A nanobody against a HECT domain-containing protein

Our target is a HECT domain-containing protein from Clupeocephala, a large group of bony fishes, and we may be looking at just one domain of it.

Here is the target sequence: MLVASRNDIRGLFDVKWSPQGSNKREQEEDTIFLWEWWLMSIENNELDVTFEELLVFVAGADSVPPLGFSHNCEIQFYDQDPGSNRIPYSSTCALILYLPRSITEEAMFKDLMQMAIKGSVGFGKV

The site is mostly helical. It includes the target's Arg6 and Arg10, and a stretch from Arg25 to Asn44 that mixes charged side chains with hydrophobic ones such as Ile32, Phe33, Trp35, Trp37 and Met40. Phe13 and Val15 lie in strand structure, and Trp17 and Gln20 in a loop.

The binder is a nanobody of 113 residues, and it starts out like this: DVQLVESGGGLVQPGGSLRLSCAASESIFRNSTAAWYRQGPGEQRELVAVINAQGSTIYADSVKGRFTISRDNAKNMVYLLMSNLRPEDTAVYYCNRYYDDPWGQGTQVTVSS

Modelled complex:
């Protein structure tokens, strides 16, 4: 099945949140807001990334199987070290996308995701 | 259990305005990204507006410039001000935290030509 919309992608993911009220949760909310902006930008053809490429990165498949994946994909988070721009990564066996906490700038989120999805290094391995 | 109650819908003429309200049974919107969604007849539910804890907003292109999402964290409320309504805005409107499961019954907005 081809994924054509941000609504289709949004429905494939659950988020592993830190506890409500924690500093980590606040940092994750910052990232997830940019995730929605990024999905909308892809749907509007404003970025050089496709939903198909995202699925290959996270799940190792360019489309959703007829009976769906074995479980929903999951967004998990990692802490970004000061002065570091560690790029997002995935575990295609576990269907997990790892995103950095504390990203507040659209341009940085875009660049990190593009490096992750378009690069071969670190692809699909956790 | 979290309960969500949407209100403020109704019948309105094209070009009219409505203000939708969203109440939650728990303080779930505090420091969270909140959203409004809508579902038209025979359509999938679509996200129309998002607001983060700091008040930054994102809108679907179809409603940009006409709809305004806002929040009152002290009251645990999220709002959608809809202006210059069109017949294609006719839908059931839902609120929630972004990436959260419990859904309310929604509130019907009907824009009659």
């Amino acid at each position: 099945m081809l994924v054509a919309s941000r609504n289709d992608i949004r429905g494939l993911f659950d988020v592993k949140w830190s506890p409500q009220g924690s500093n980590k949760r606040e940092q994750e909310e910052d990232t997830i807001f940019l995730w929605e902006w990024w999905l909308m930008s892809i749907e509007n053809n404003e970025l050089d990334v496709t939903f198909e490429e995202l699925l290959v990165f996270v799940a190792g498949a360019d489309s959703v199987p007829p009976l769906g994946f074995s479980h929903n994909c999951e967004i998990q988070f990692y802490d970004q070290d000061p002065g570091s721009n560690r790029i997002p990564y995935s575990s295609t066996c576990a269907l997990i996308l790892y995103l950095p906490r504390s990203i507040t700038e659209e341009a940085m989120f875009k660049d990190l995701m593009q490096m992750a999805i378009k690069g071969s290094v670190g692809f699909g391995k956790v | 259990d979290v309960q969500l109650v949407e209100s403020g819908g109704g019948l309105v003429q094209p070009g009219g305005s409505l203000r939708l309200s969203c109440a939650a049974s728990e303080s779930i919107f505090r420091n969270s990204t909140a959203a409004w969604y809508r579902q038209g007849p025979g359509e999938q539910r679509e996200l129309v507006a998002v607001i983060n804890a700091q008040g930054s907003t994102i809108y679907a292109d179809s409603v940009k410039g006409r709809f305004t999402i806002s929040r009152d964290n002290a009251k645990n409320m999220v709002y959608l001000l809809m202006s210059n309504l069109r017949p294609e805005d006719t839908a059931v409107y839902y609120c929630n935290r972004y990436y959260d499961d419990p859904w309310g019954q929604g509130t019907q907005v009907t824009v009659s030509s």

Numbering runs straight along each chain, with no antibody scheme. All the structures and binding outcomes here come from computation, and none has been measured. Each candidate carries one mutation in the binder and is compared with the parent sequence, meaning the best design so far.

We begin in CDR3 with Arg97 to Asn. The arginine hydrogen bonds to the target's Gln20, while sitting near the like charge of its Arg25. In this mutant, predicted binding is greatly diminished. No reliable bound structure emerges. Asparagine removes the possible repulsion, but it may be too short to reach Gln20.

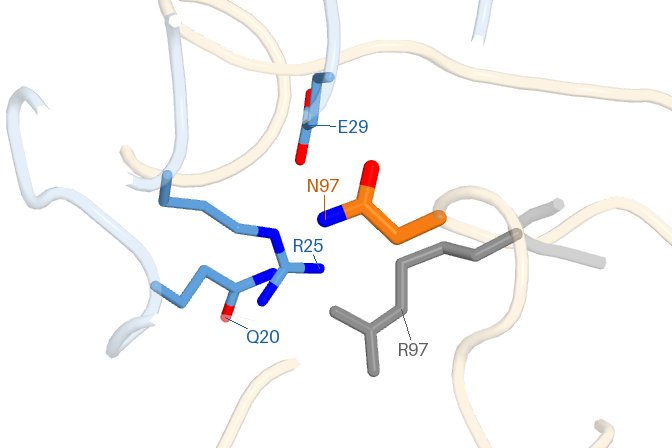
Arg97 to Asn near Gln20, Arg25 and Glu29, with the old side chain in gray, the new one in orange and the target's residues in blue. The close-ups each come from a single predicted structure, whose polar contacts are dashed; the discussion ignores those that don't recur across predictions.

Next is Ile58 to Val, in CDR2, where isoleucine rests against the target's Phe33, Trp37 and Met40. As a variant of the parent sequence, this is predicted to be a much weaker binder. The model cannot place it with confidence. Valine is only one carbon smaller, which suggests this hydrophobic patch needs the longer reach.

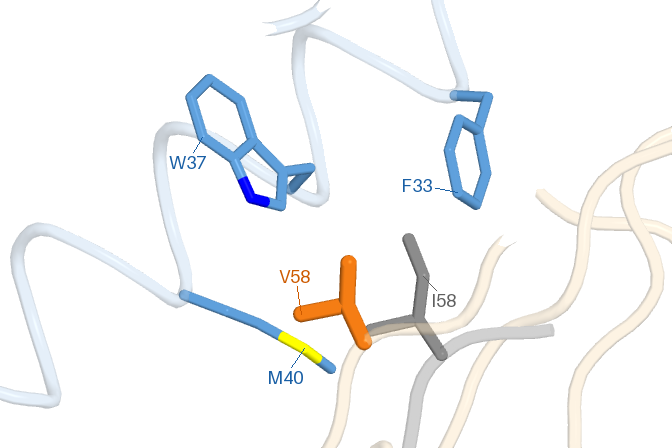
Ile58 to Val, with the target's Phe33, Trp37 and Met40.

Back in CDR3, we have Tyr99 to His. The tyrosine nestles among the target's Arg10, Phe13, Val15, Ile32 and Trp35, and hydrogen bonds to Trp35. The summary for this mutation is a predicted setback. Histidine still meets Arg10, Phe13 and Val15, and finds a hydrogen bond to the Phe13 backbone, but it loses Ile32 and Trp35. The smaller ring probably cannot span the pocket.

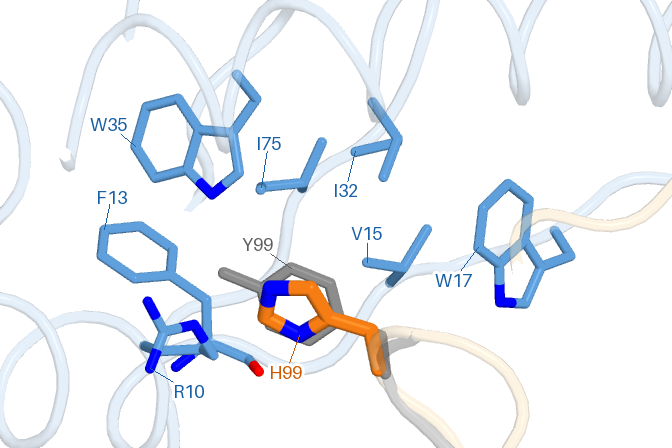
Tyr99 to His, among target residues including Arg10, Phe13, Val15, Ile32 and Trp35.

Let's talk about Asn52 to Gly, in CDR2, where asparagine lies against the target's Phe33. It leaves predicted binding about the same. Glycine hardly reaches Phe33, while the binder's Thr33 gains a hydrogen bond to the backbone of the target's Glu29. The asparagine side chain seems dispensable, but with no gain we keep the parent sequence.

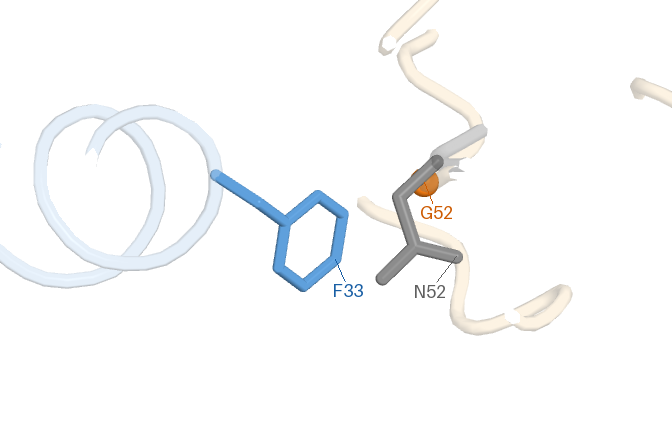
Asn52 to Gly, beside the target's Phe33.

Asn52 to Tyr puts a large ring in place of that same contact with the target's Phe33. This mutant shows sharply diminished binding in the prediction, with no dependable structure for the complex. Aromatic rings can stack well, but there may be no room for one here.

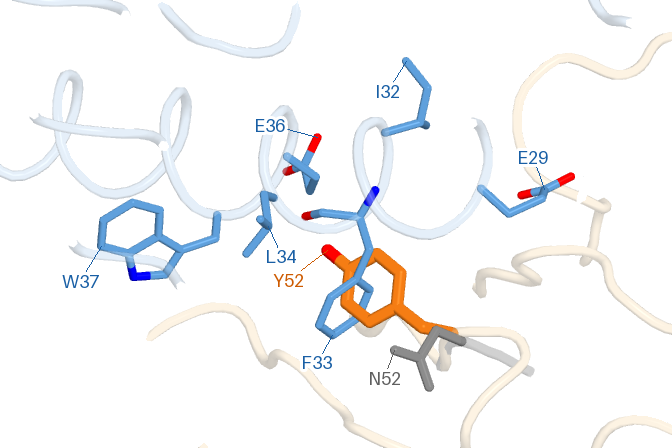
Asn52 to Tyr laid onto the parent's pose, with the target's Phe33 and neighbors including Glu29, Ile32 and Trp37.

Now take Tyr99 to Val, replacing the ring that stretches between the target's Phe13 and Trp35. This variant is expected to bind far more weakly than the parent sequence. Its position on the target is uncertain. Valine suits hydrophobic surroundings, but it likely leaves much of the pocket empty, and its side chain cannot hydrogen bond.

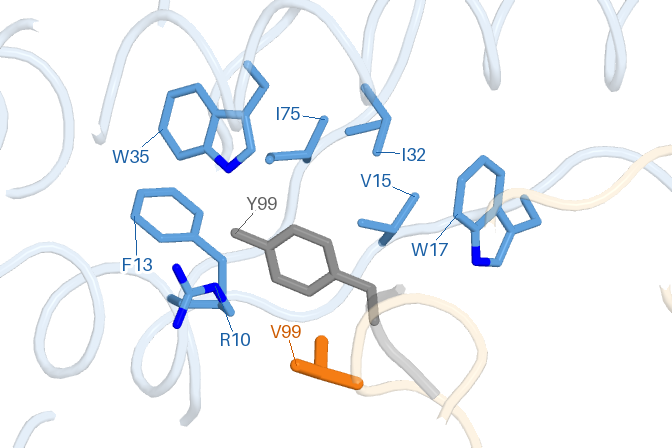
Tyr99 to Val laid onto the parent's pose, with target residues including Arg10, Phe13, Val15 and Trp35.

Next door is Tyr98 to Phe. This CDR3 tyrosine presses against the target's Arg10, Ile32 and Glu36, and hydrogen bonds to Glu36. In summary, the prediction is a large setback. The ring stays against Ile32 and Glu36, and the binder's framework Leu47 picks up the target's Met40, but the hydrogen bond and the ring's Arg10 contact are gone. Since only a hydroxyl has been removed, its bond to the glutamate is probably an important anchor.

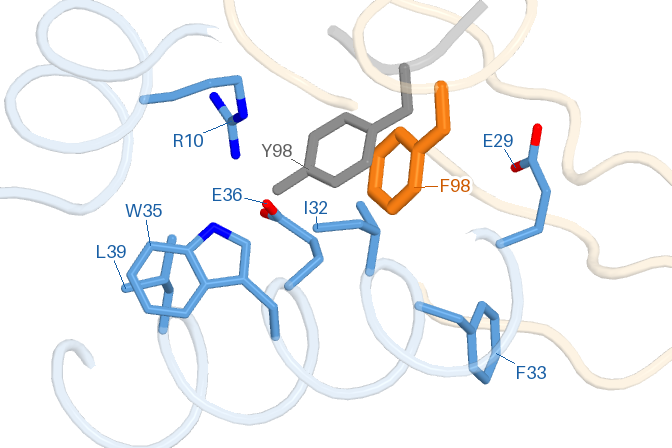
Tyr98 to Phe, with target residues including Arg10, Ile32 and Glu36.

Let's turn to Ser56 to Leu, at another CDR2 contact with the target's Phe33. It is predicted to hurt binding badly. No convincing complex forms in the model. Leucine is normally a good partner for phenylalanine, so the likely trouble is its bulk in a space that fits serine.

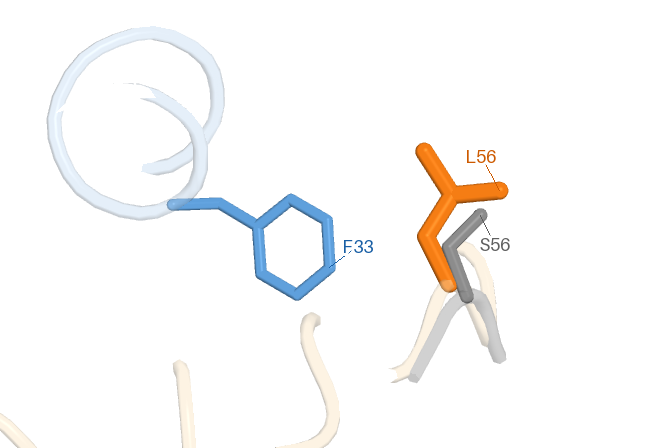
Ser56 to Leu laid onto the parent's pose, beside the target's Phe33.

Asn52 to Pro again replaces the asparagine on the target's Phe33. For this mutant, computed binding is greatly diminished, and the binding arrangement is unresolved. Proline restricts the backbone and has no amide hydrogen, so it may distort CDR2.

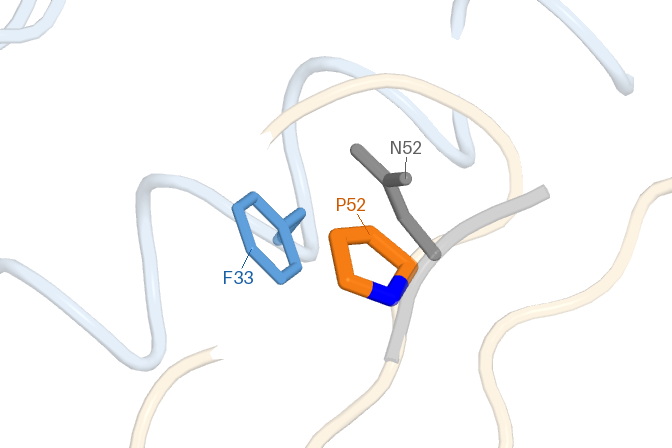
Asn52 to Pro laid onto the parent's pose, beside the target's Phe33.

Then comes Thr57 to Lys, at a CDR2 residue that only grazes the target's Phe33. As a variant of the parent sequence, it is predicted to bind about equally well. Lysine makes the same faint contact, so this side chain probably points mostly away from the target. We do not carry it forward.

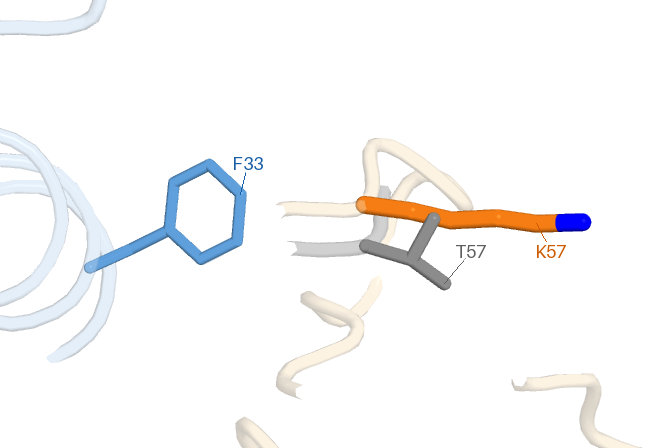
Thr57 to Lys, near the target's Phe33.

Asn52 to Glu swaps the neutral amide on the target's Phe33 for a longer, charged side chain. The summary here is a major predicted setback. The model finds no trustworthy placement. Added length may crowd the contact, and burying a carboxylate against an aromatic ring would be costly.

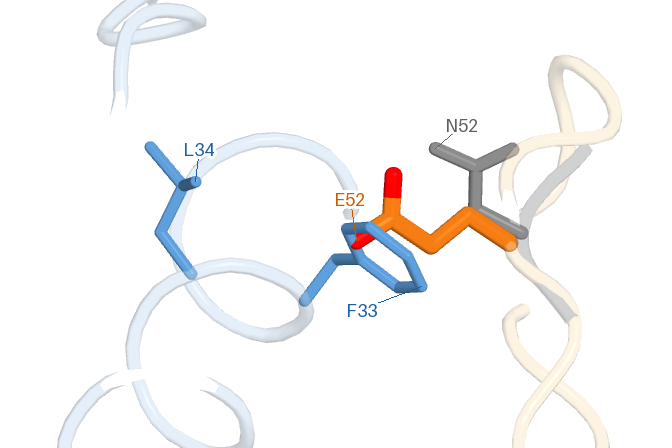
Asn52 to Glu laid onto the parent's pose, with the target's Phe33 and Leu34.

Let's look at Arg97 to Thr, returning to the residue that bonds to the target's Gln20 near Arg25. It hurts predicted binding severely, leaving no reliable complex. Like asparagine, threonine is short and neutral. Both results suggest that arginine's reach is worth more than relief from the nearby like charge.

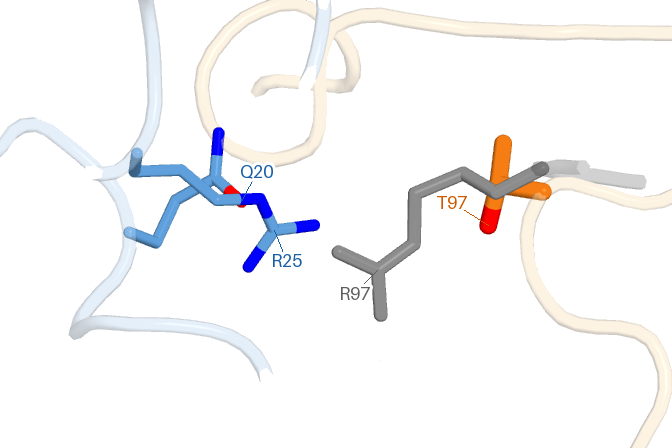
Arg97 to Thr laid onto the parent's pose, with the target's Gln20 and Arg25.

Tyr99 to Ile tests another side chain in the pocket where tyrosine contacts the target's Phe13, Val15 and Trp35. The mutant's predicted binding is much diminished, and its placement is doubtful. Isoleucine fares like valine, while histidine loses less, so the pocket appears to prefer a flat ring that can hydrogen bond.

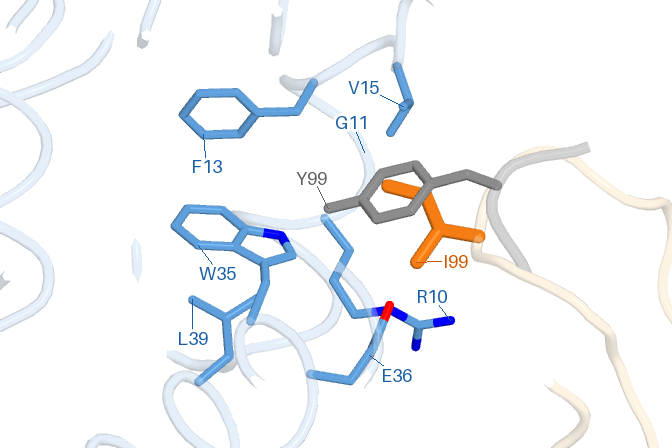
Tyr99 to Ile, with target residues including Arg10, Phe13, Val15 and Trp35.

Now consider Tyr59 to His, in CDR2, where tyrosine just brushes the target's Met40. As a variant of the parent sequence, it is predicted to be a much stronger binder. Histidine makes only glancing contact with the target's Arg6 and Met40, so the contacts do not explain the gain. This candidate becomes the parent sequence.

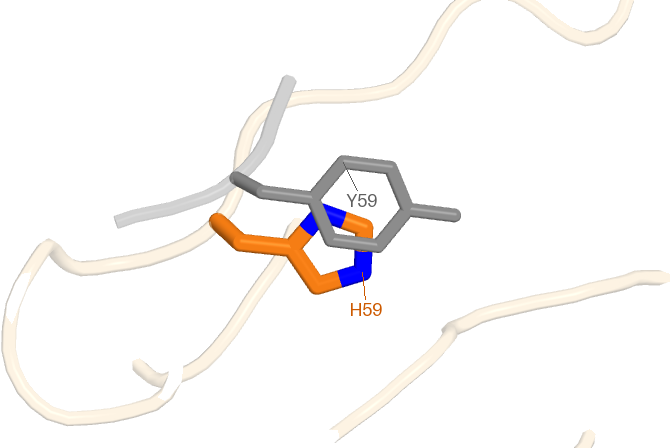
Tyr59 to His, with no target residue close enough to be drawn.

On that background comes Ile58 to Leu. Here the isoleucine lies against the target's Phe33, Glu36, Trp37 and Met40. In summary, it is a neutral change in predicted binding. Leucine keeps all those partners. Set beside valine, this suggests that size matters more than branching, although the backgrounds differ. The parent sequence keeps Ile58.

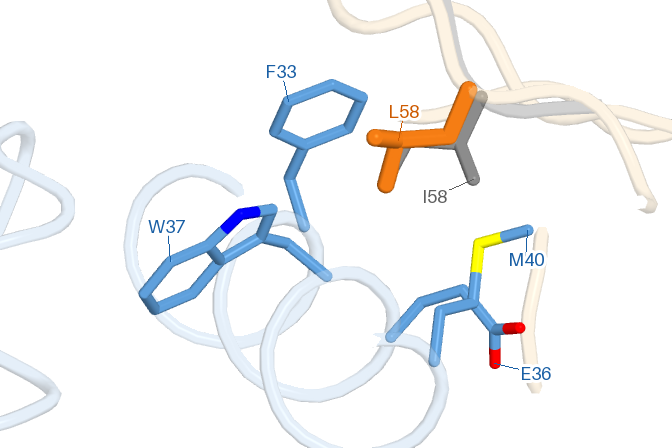
Ile58 to Leu, with the target's Phe33, Glu36, Trp37 and Met40.

Let's talk about Asp100 to Phe, in CDR3, where aspartate forms a salt bridge with the target's Arg25. It helps predicted binding. The salt bridge is gone and phenylalanine makes no lasting contact with the target, so the contacts offer no explanation, though an effect on the loop's shape is possible. The parent sequence now carries both His59 and Phe100.

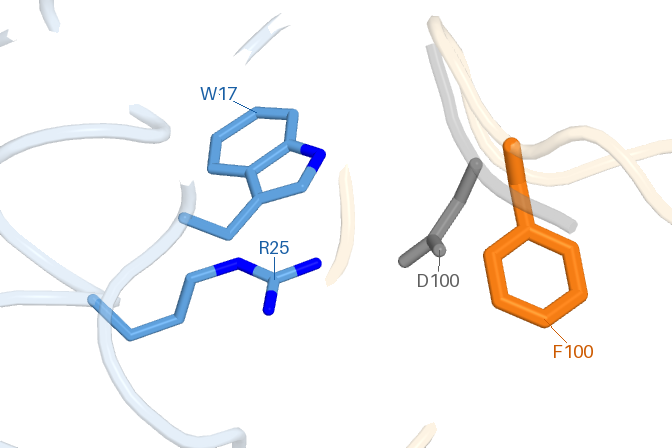
Asp100 to Phe, with the target's Trp17 and Arg25.

With Tyr98 to Trp, we replace a ring that now contacts the target's Arg10, Ile32, Trp35 and Glu36 and still hydrogen bonds to Glu36. In this mutant, predicted binding is drastically diminished. No credible bound structure results. Tryptophan is bulkier and, like phenylalanine, lacks the hydroxyl, so it probably cannot reproduce tyrosine's fit against the glutamate.

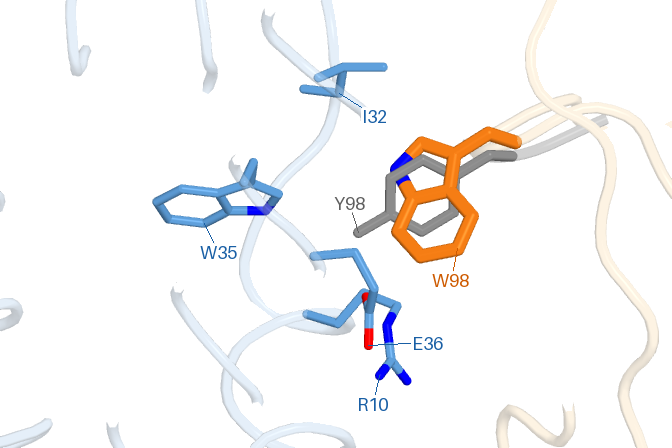
Tyr98 to Trp laid onto the parent's pose, with the target's Arg10, Ile32, Trp35 and Glu36.

His59 to Tyr restores the original residue where histidine skims the target's Met40. This variant is predicted to bind about as well as the parent sequence. Tyrosine makes the same light contact. With Phe100 present, histidine's earlier advantage is no longer evident, so we should not assume these gains add up. His59 stays.

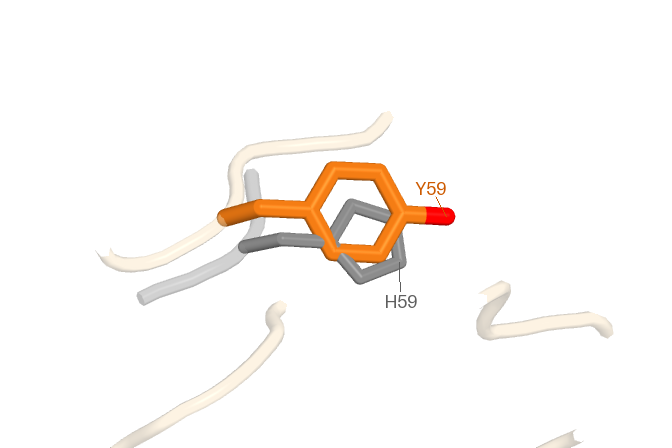
His59 to Tyr, with no target residue close enough to be drawn.

Asn52 to Ile offers the target's Phe33 a hydrophobic partner in place of the amide it touches. The summary is a large predicted setback, without a dependable complex. Only glycine has been tolerated as a replacement here, which points to a tight spot that dislikes bulk or a constrained backbone.

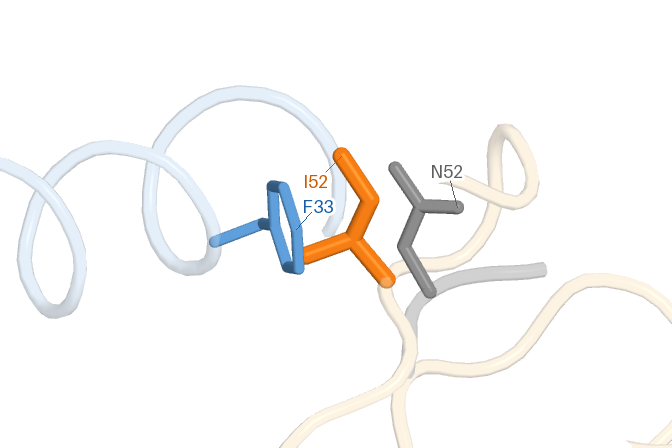
Asn52 to Ile laid onto the parent's pose, beside the target's Phe33.

The best design overall therefore carries Tyr59 to His and Asp100 to Phe. It is predicted to bind far better than the starting nanobody, with a confidently modelled interface.

Here is its sequence: DVQLVESGGGLVQPGGSLRLSCAASESIFRNSTAAWYRQGPGEQRELVAVINAQGSTIHADSVKGRFTISRDNAKNMVYLLMSNLRPEDTAVYYCNRYYFDPWGQGTQVTVSS

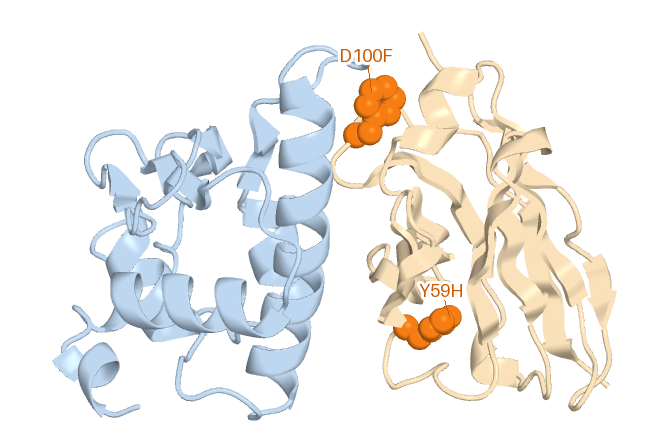
The whole final complex, with the target in pale blue, the binder in pale orange and the side chains that differ from the start as orange spheres.

So what does this target want? In CDR3, the predictions favor a long arginine at 97 to reach the target's Gln20, and tyrosines at 98 and 99. Tyr98 offers its hydroxyl to the target's Glu36. Tyr99 fills the pocket lined by the target's Arg10, Phe13, Val15, Trp17, Ile32 and Trp35, hydrogen bonding to Trp35. In CDR2, they favor isoleucine or leucine at 58 against the target's Phe33, Trp37 and Met40, with small residues flanking Phe33: asparagine or glycine at 52 and serine at 56. The binder's Ser32, Thr33 and Asp61 add hydrogen bonds to the target's Gln20, Glu29 and Asn44 respectively, though these positions remain untested.

The predictions argue against shortening 58, 97 or 99, giving up the hydroxyl at 98, adding bulk at 52 or 56, and putting proline at 52. They leave more freedom at the edge of the interface, where 57 accepts lysine, 59 takes histidine or tyrosine once Phe100 is present, and phenylalanine at 100 is favored even at the price of a salt bridge.